# Fitting an antibody to an ankyrin repeat domain-containing protein

The starting design is an antibody Fv that sits across several helices, and the short loops between them, on an ankyrin repeat domain-containing protein. Every structure and binding effect described here is inferred by computation, with nothing measured.

The target, possibly a single domain of the protein: MTDSDLTGLRERAANGDSDAIDELVELAGERGDLAELRRLSDGGSATATDQLIELAGELGDMAELRRLSDDGNATATDQLIELATEKGDLGELRRLADGGNVTAAEQLAELAE

The starting antibody: VH: QVQLQESGPGLVKPSETLSLTCTVSGFSVSKNSLHWVRQAPGKGLEWLGVIGRIGKTFYNTPFTSRLTISVDTSKNQFSLKLSSVTAADTAVYYCARADDVALDHWGQGTLVTVSS VL: EIVLTQSPDFQSVTPKEKVTITCRASQSVERYLHWYQQKPDQSPKLLIKHATTLESGIPSRFSGSGSGTDFTLTINSLEAEDAATYYCQQTVWWAETFGQGTKLEIK

Predicted complex (target, then binder):
């Protein structure tokens, strides 16, 4: 994919072309482009949101997962809990548990033992 | 303690494959994103690539045809193979672990010289 | 590709002085900008993550600021042990991730 091809796709996506949006999402996911996936996710692409969560989980990007979790995304919340548990991040688990997350509370109790 | 240590041949002939292993302790390779970075003598840091927690890889553009990063979960190791090397690939090679995408722990580095 | 340009490339500094190093990105990296210190014959060491967050164990004389394209690493009162090369890194996009480096030497 050349830079001029990418520019053309972005122009079409800015004009609401759903095929161009889907193509940009696929390219961003393949290339590991968090910024592009976030931009497309913020523009309303559910596929971009799914790809963003997957990439953030692969890379261990807790900041991105926390942002999506704070917006109410359950899959991002599950990934955030998994990462926090693996790291022993009691602060993150407490924050989620205090907000009512039962899984975070269970993980917090297990790690605190 | 989190530790990473590179190992492999220090001398590689042109056109051959550079192969390095990073042995880690204090964390699991299967639960972390893992990076390779190199530094040519007297030069800056150059990011080579990453392998994610489930095994997806991303490589720096100049290396996409030559670079392979892989994990061996049973040995708690990950590795780098760089094919078709030239003198331009002479560098200190570092393995590193990411924490929230920042590289918080680095190996000591190993010098690989590409020479006839 | 995102290019990170550091300034200056080299600076000779006096202990106790305030030192400022800048990193400019060719496009926004948001807050996905990290700073590393590398002393001679050593591996890099993370100083600042996500533009402003000081890594555990790093002296408080180090601080980071900025977002988007313009970032600054500040050493508020330079110590002799701070003589090193400093690198910025972006992680908003995986390719081409480090600045060219800024070398600090003691006068």

Residues are numbered sequentially along each chain, without an antibody numbering scheme.

Among the antibody's binding loops, or CDRs, H1 and H2 gather around target E58 and L59, while H3 meets target D61 through A63 and reaches K87. L3 lies along target R31 through A35, and L1 touches target R38, D61 and E64. Each mutant is compared with the parent sequence, meaning the best design up to that point.

## Charged residues and their light-chain companions

What does heavy-chain K56R/light-chain H50V do in H2 and L2? The mutant is predicted to bind far worse. Heavy-chain K56 hydrogen bonds to the backbone of target G29 and rests against E58, while light-chain H50 only grazes target A63. Arginine keeps lysine's charge but has a broader tip. The mutant cannot be placed reliably on the target, and neither mutation can be blamed alone.

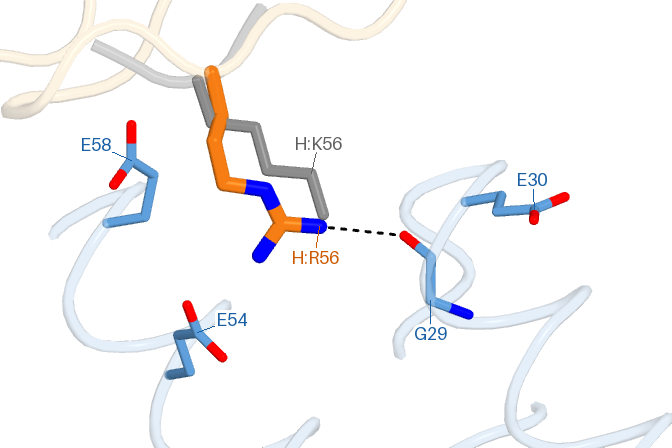
Heavy-chain K56R beside target G29, E30, E54 and E58, with the old side chain gray, the new one orange and target residues blue. Only one of the repeated predictions is pictured each time, with dashes for its possible hydrogen bonds; some don't hold up in repeat predictions, and the text doesn't count them.

How does heavy-chain D99Q fare in H3? The predicted loss is large. The aspartate forms a salt bridge with target K87, which neutral glutamine cannot reproduce. That is a plausible cause, although the mutant has no dependable pose to confirm it.

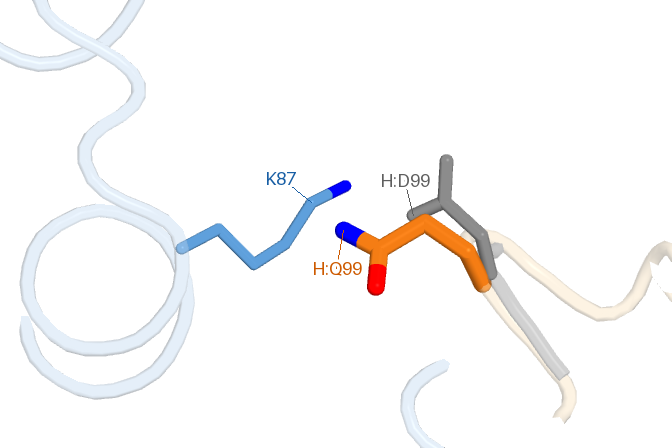
Heavy-chain D99Q near target K87, with the mutant laid onto the parent's pose.

What about heavy-chain D100G/light-chain W94F, in H3 and L3? This pair is far inferior by the score. Heavy-chain D100 hydrogen bonds to the backbone of target M62 and A63, and light-chain W94 lies against target R31 and G32. Both side chains shrink, and the binding arrangement becomes uncertain, leaving their separate effects unresolved.

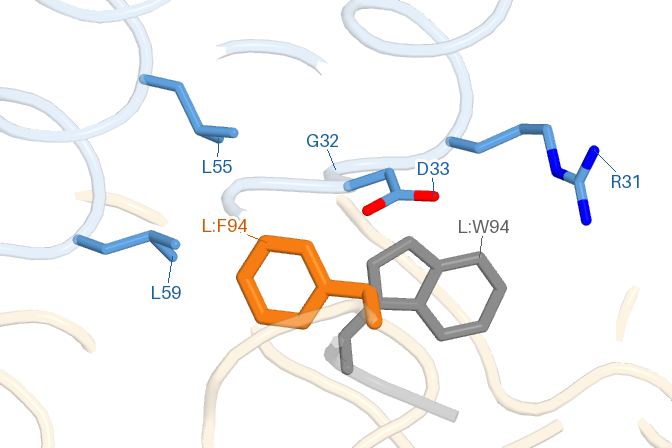
Light-chain W94F, overlaid on the parent's pose, near target R31, G32, D33, L55 and L59.

## Around target D61 and the adjoining helix

What happens when light-chain Y32H changes a ring in L1? The predicted effect is negative. Tyrosine leans on target D61 and hydrogen bonds to R38, D61 and E64. Histidine keeps no consistent contact, probably because it is too short to reach the same polar cluster.

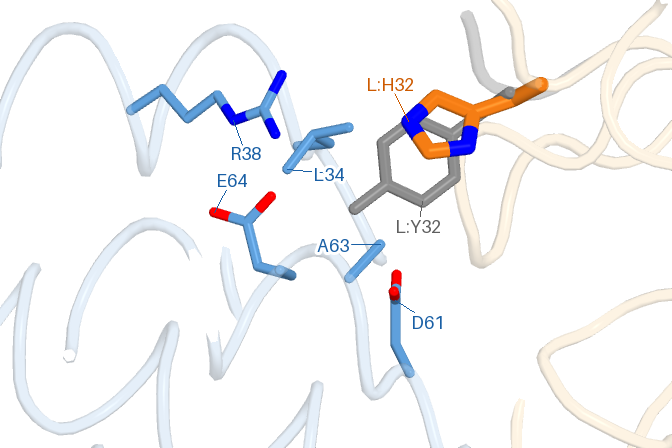
Light-chain Y32H among target L34, R38, D61, A63 and E64.

And heavy-chain D100G by itself? It is predicted to bind far worse, so this H3 mutation is damaging even without light-chain W94F. The aspartate sits close to the like charge of target D61, but also touches M62 and bonds to the target backbone. Those contacts may outweigh the repulsion, or glycine may loosen the loop. No trustworthy pose emerges to decide between them.

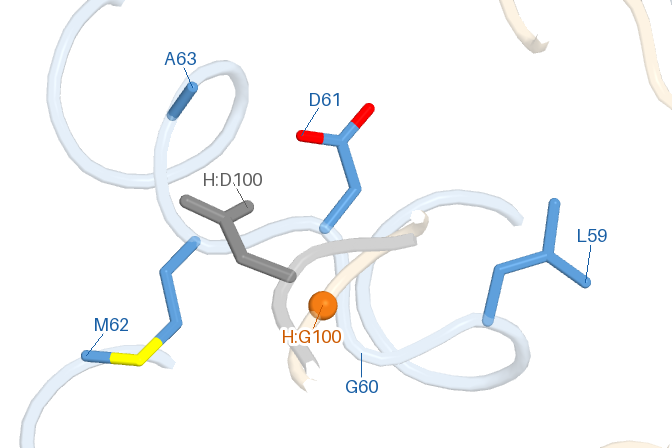
Heavy-chain D100G, overlaid on the parent's pose, beside target L59 through A63.

How does heavy-chain G52N/D99W, spanning H2 and H3, compare? It brings a large predicted loss. Heavy-chain G52 only brushes target E58, while tryptophan at position 99 replaces the charge partner of target K87 with a bulky neutral ring. The complex is too uncertain to show what each mutation contributes.

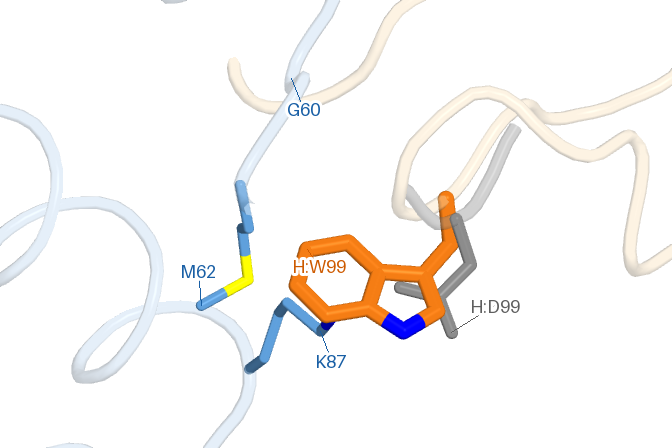
Heavy-chain D99W, placed in the parent's pose, near target G60, M62 and K87.

What does light-chain H50R bring to L2? The score is essentially unchanged. Where histidine skims target A63, arginine packs against it and forms a salt bridge with target D61. Light-chain Y32 and W93 gain contacts with target L34 and D33, respectively, while heavy-chain D100 loses its packing against target M62. The added contacts yield no clear advantage, and the mutation is not kept.

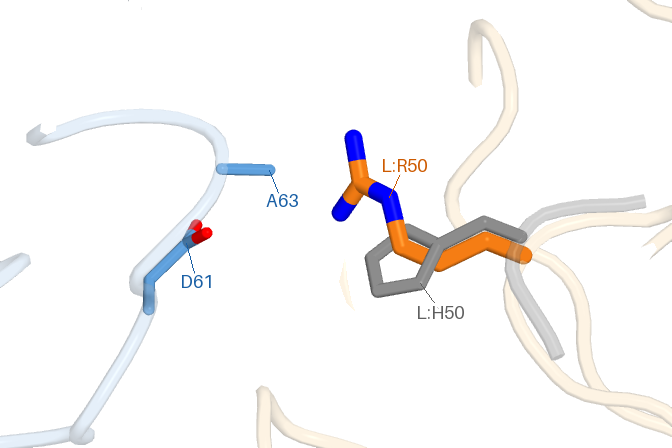
Light-chain H50R beside target D61 and A63.

What does heavy-chain G52N do alone? The predicted effect is strongly negative, and the antibody finds no convincing placement. Although this H2 glycine hardly meets target E58, it may permit a backbone shape or close approach that asparagine disrupts. A residue can matter despite making little contact.

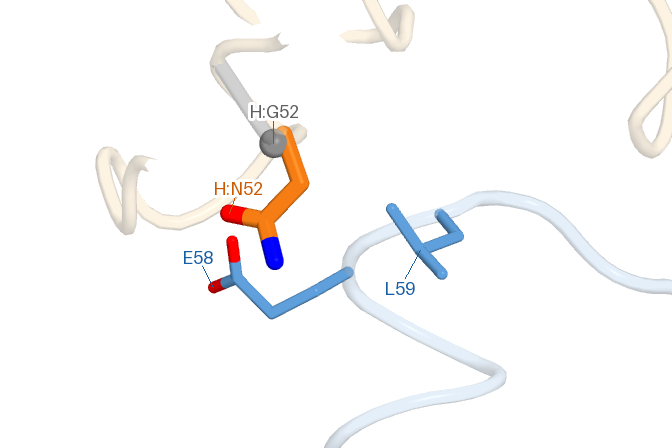
Heavy-chain G52N, overlaid on the parent's pose, near target E58 and L59.

What follows from heavy-chain R53N/F58K, both in H2? The mutant is far inferior by the score. Heavy-chain R53 forms salt bridges with target E82 and E86, and heavy-chain F58 nestles against target E30 through G32, L55 and L59. The pair removes a long cation and puts a charge where an aromatic ring was. Either could hurt, and there is no reliable pose to consult.

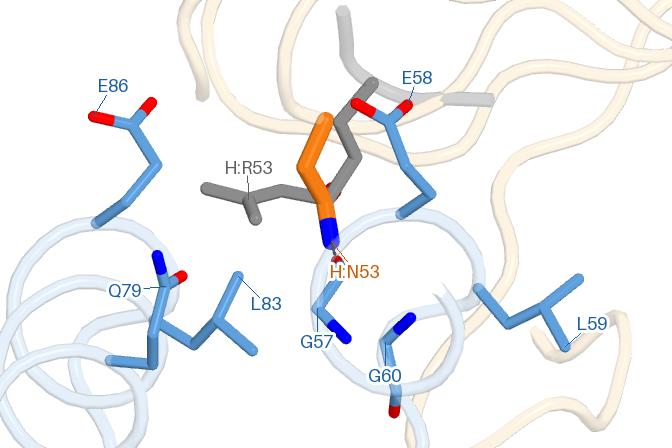
Heavy-chain R53N near target G57 through G60, Q79, L83 and E86.

## The light chain along target R31 to R39

How does light-chain V92I, one carbon larger, fare in L3? It is predicted to bind far worse. Valine touches target A35 while its backbone hydrogen bonds to that of target L34. Such a close approach may leave no room for isoleucine, though the mutant's placement is too doubtful to demonstrate a clash.

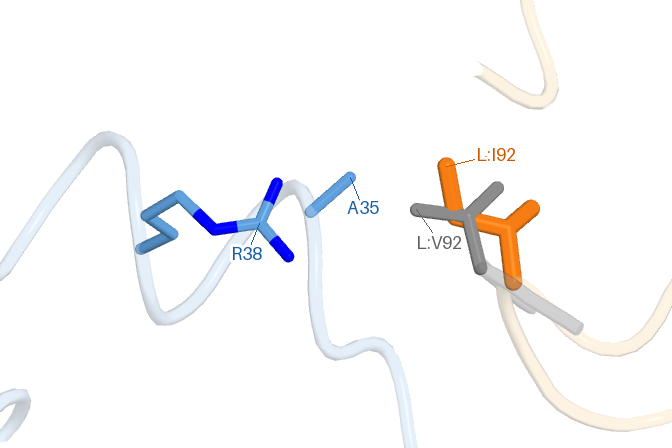
Light-chain V92I beside target A35 and R38.

What about light-chain E30I/W93Y, in L1 and L3? The predicted loss is large. Isoleucine cannot preserve the glutamate's salt bridge to target R38, and tyrosine offers less surface than the tryptophan that covers target R31 and D33. With the mutations combined and the pose unsettled, their shares remain unknown.

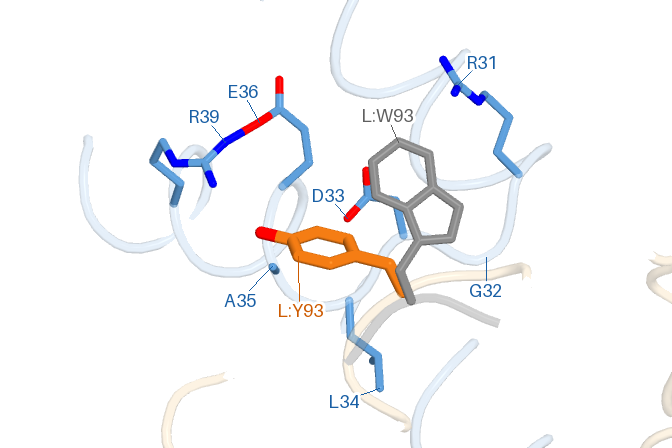
Light-chain W93Y, placed in the parent's pose, along target R31 through E36 and R39.

How does light-chain R31S/W94F, in the same two loops, compare? It is superior by the score and becomes the parent sequence. Neither arginine nor serine at light-chain position 31 holds a steady target contact. At position 94, packing shifts from target R31 and G32 to G32 and L59. The smaller ring may fit better beside that leucine, but an indirect contribution from the serine cannot be excluded.

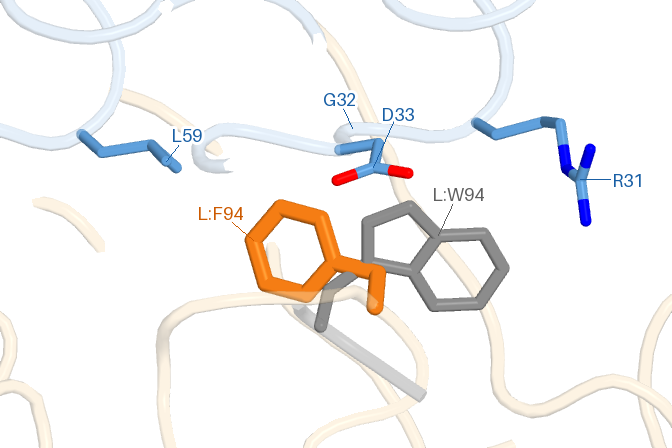
Light-chain W94F near target R31, G32, D33 and L59.

## The heavy chain at target E58 and L59

What does heavy-chain I54F do in H2? It gives a predicted gain and is carried forward. Phenylalanine preserves isoleucine's packing and backbone hydrogen bond to target E58, and also touches target G57. A flat ring plausibly suits the exposed surface beside a glycine. Elsewhere, light-chain F94 gains a backbone hydrogen bond with target G32.

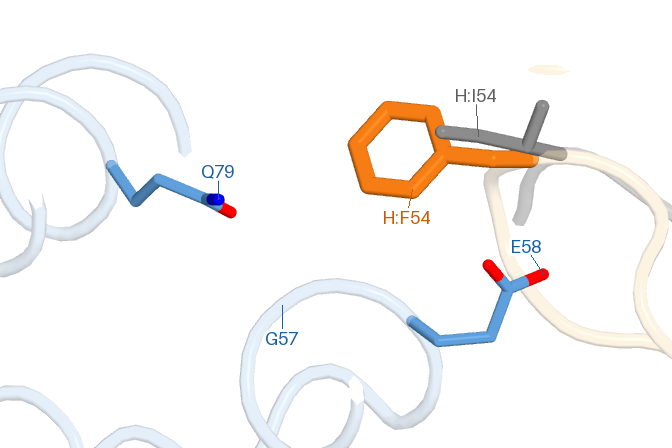
Heavy-chain I54F beside target G57, E58 and Q79.

And heavy-chain S33V, in H1? This mutant is predicted to bind better, so valine joins the parent sequence. Both residues contact target L59, but valine is probably a better nonpolar partner for leucine. Heavy-chain V50 also picks up packing against that leucine, and light-chain V92 and W93 gain contacts with target A35. In exchange, light-chain W93 leaves target D33, and light-chain F94 loses its backbone bond to target G32.

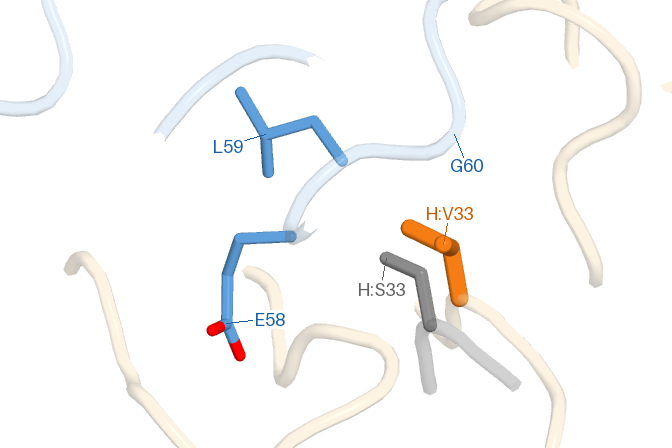
Heavy-chain S33V near target E58, L59 and G60.

What happens when heavy-chain F54N makes that H2 position polar? The predicted effect is strongly negative. Asparagine keeps the backbone bond to target E58 and trades packing for a side-chain hydrogen bond. Other contacts shift too, including the loss of heavy-chain V50's packing against target L59. Taken with the isoleucine result, this suggests that broad nonpolar coverage matters more here than an added hydrogen bond.

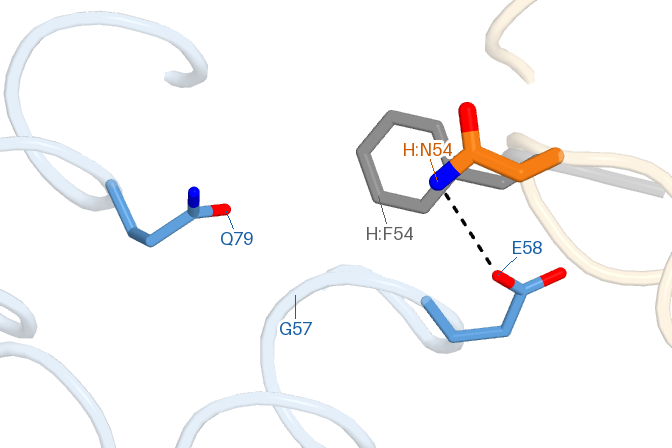
Heavy-chain F54N beside target G57, E58 and Q79.

How does heavy-chain R53Q fare next door? It is inferior by the score. Glutamine retains the hydrogen bonds to the backbone of target G57 and E58, but gives up the salt bridge to E86 and the packing against L83. Arginine's reach and charge both appear useful.

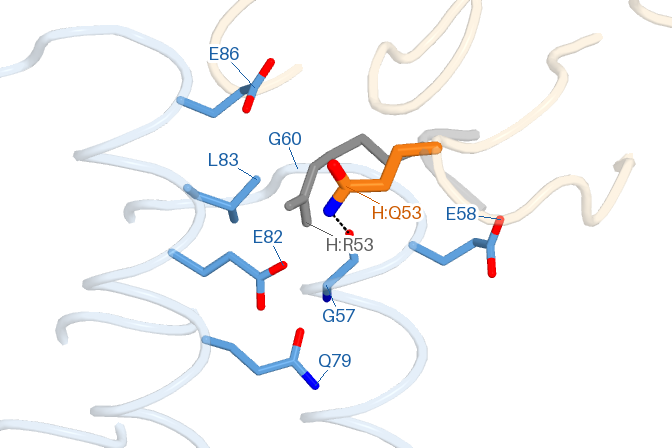
Heavy-chain R53Q among target G57, E58, E82, L83 and E86.

## The light chain at target G32

What does the added hydroxyl of light-chain F94Y do in L3? The result is a predicted loss. Tyrosine still rests on target R31 and G32 and gains a backbone bond with G32, but loses phenylalanine's contact with D33. Light-chain W93 picks up target D33, while light-chain V92 stops packing against target A35. The hydroxyl may shift the loop, though the contacts give no clear explanation.

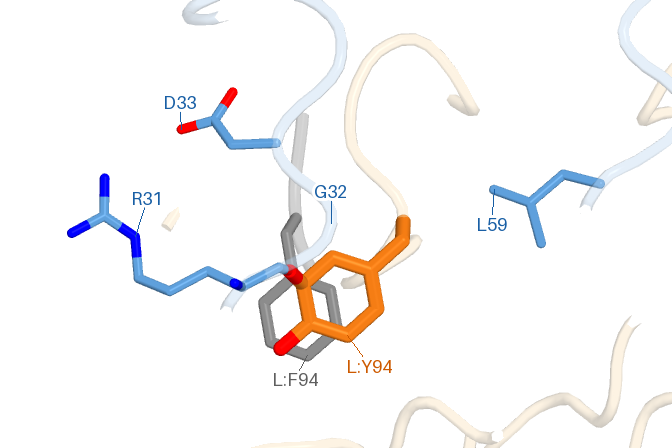
Light-chain F94Y near target R31, G32, D33 and L59, with the parent laid onto the mutant's pose.

What about light-chain H50D/F94L, in L2 and L3? It is predicted to bind worse. Aspartate loses histidine's faint contact with target A63 and may be repelled by target D61. Leucine meets target G32 and L59 but gives up R31 and D33. Heavy-chain K31 gains a salt bridge to target E82, while L3 loses contacts with target A35. Neither mutation can be singled out.

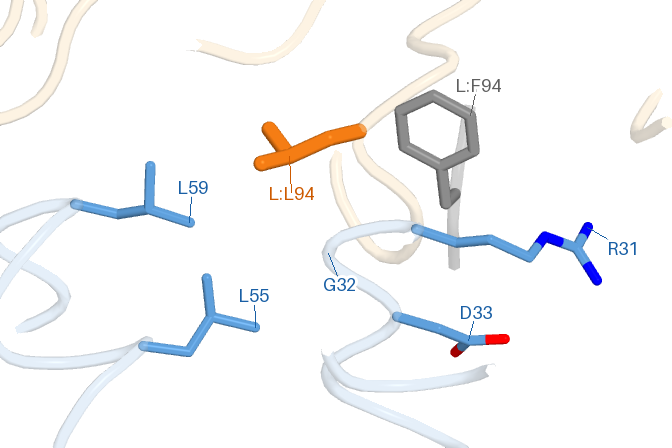
Light-chain F94L near target R31, G32, D33, L55 and L59.

## The whole interface

The best design combines heavy-chain S33V/I54F with light-chain R31S/W94F. It is predicted to bind far better than the start, and its interface is modelled with confidence.

Its sequence: VH: QVQLQESGPGLVKPSETLSLTCTVSGFSVSKNVLHWVRQAPGKGLEWLGVIGRFGKTFYNTPFTSRLTISVDTSKNQFSLKLSSVTAADTAVYYCARADDVALDHWGQGTLVTVSS VL: EIVLTQSPDFQSVTPKEKVTITCRASQSVESYLHWYQQKPDQSPKLLIKHATTLESGIPSRFSGSGSGTDFTLTINSLEAEDAATYYCQQTVWFAETFGQGTKLEIK

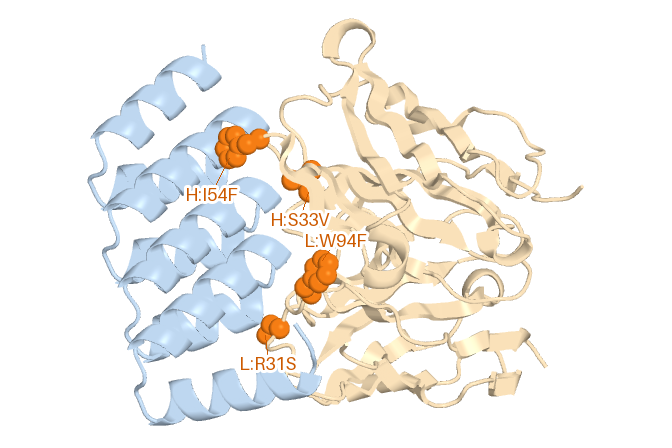
The whole final complex, with the target pale blue, the antibody pale orange and side chains that differ from the start as orange spheres.

The predictions favor nonpolar coverage around target E58 and L59: valine at heavy-chain 33 and phenylalanine at heavy-chain 54, alongside heavy-chain V50 and F58, with glycine kept at heavy-chain 52. Along target R31 through A35, they favor valine over isoleucine at light-chain 92 and phenylalanine over tyrosine at light-chain 94.

Around that core, they favor keeping specific polar partners: heavy-chain R53 for target E86, heavy-chain D99 for target K87, heavy-chain D100 for the target backbone at M62 and A63, and light-chain Y32 for target R38 and D61. Heavy-chain K56 and F58 and light-chain E30 and W93 also line the interface, though their individual importance is untested.

The changes to avoid, by these predictions, are shortening or neutralizing those polar partners, enlarging heavy-chain G52 or light-chain V92, and trading the ring at heavy-chain 54 for a small polar side chain, even one that adds a hydrogen bond.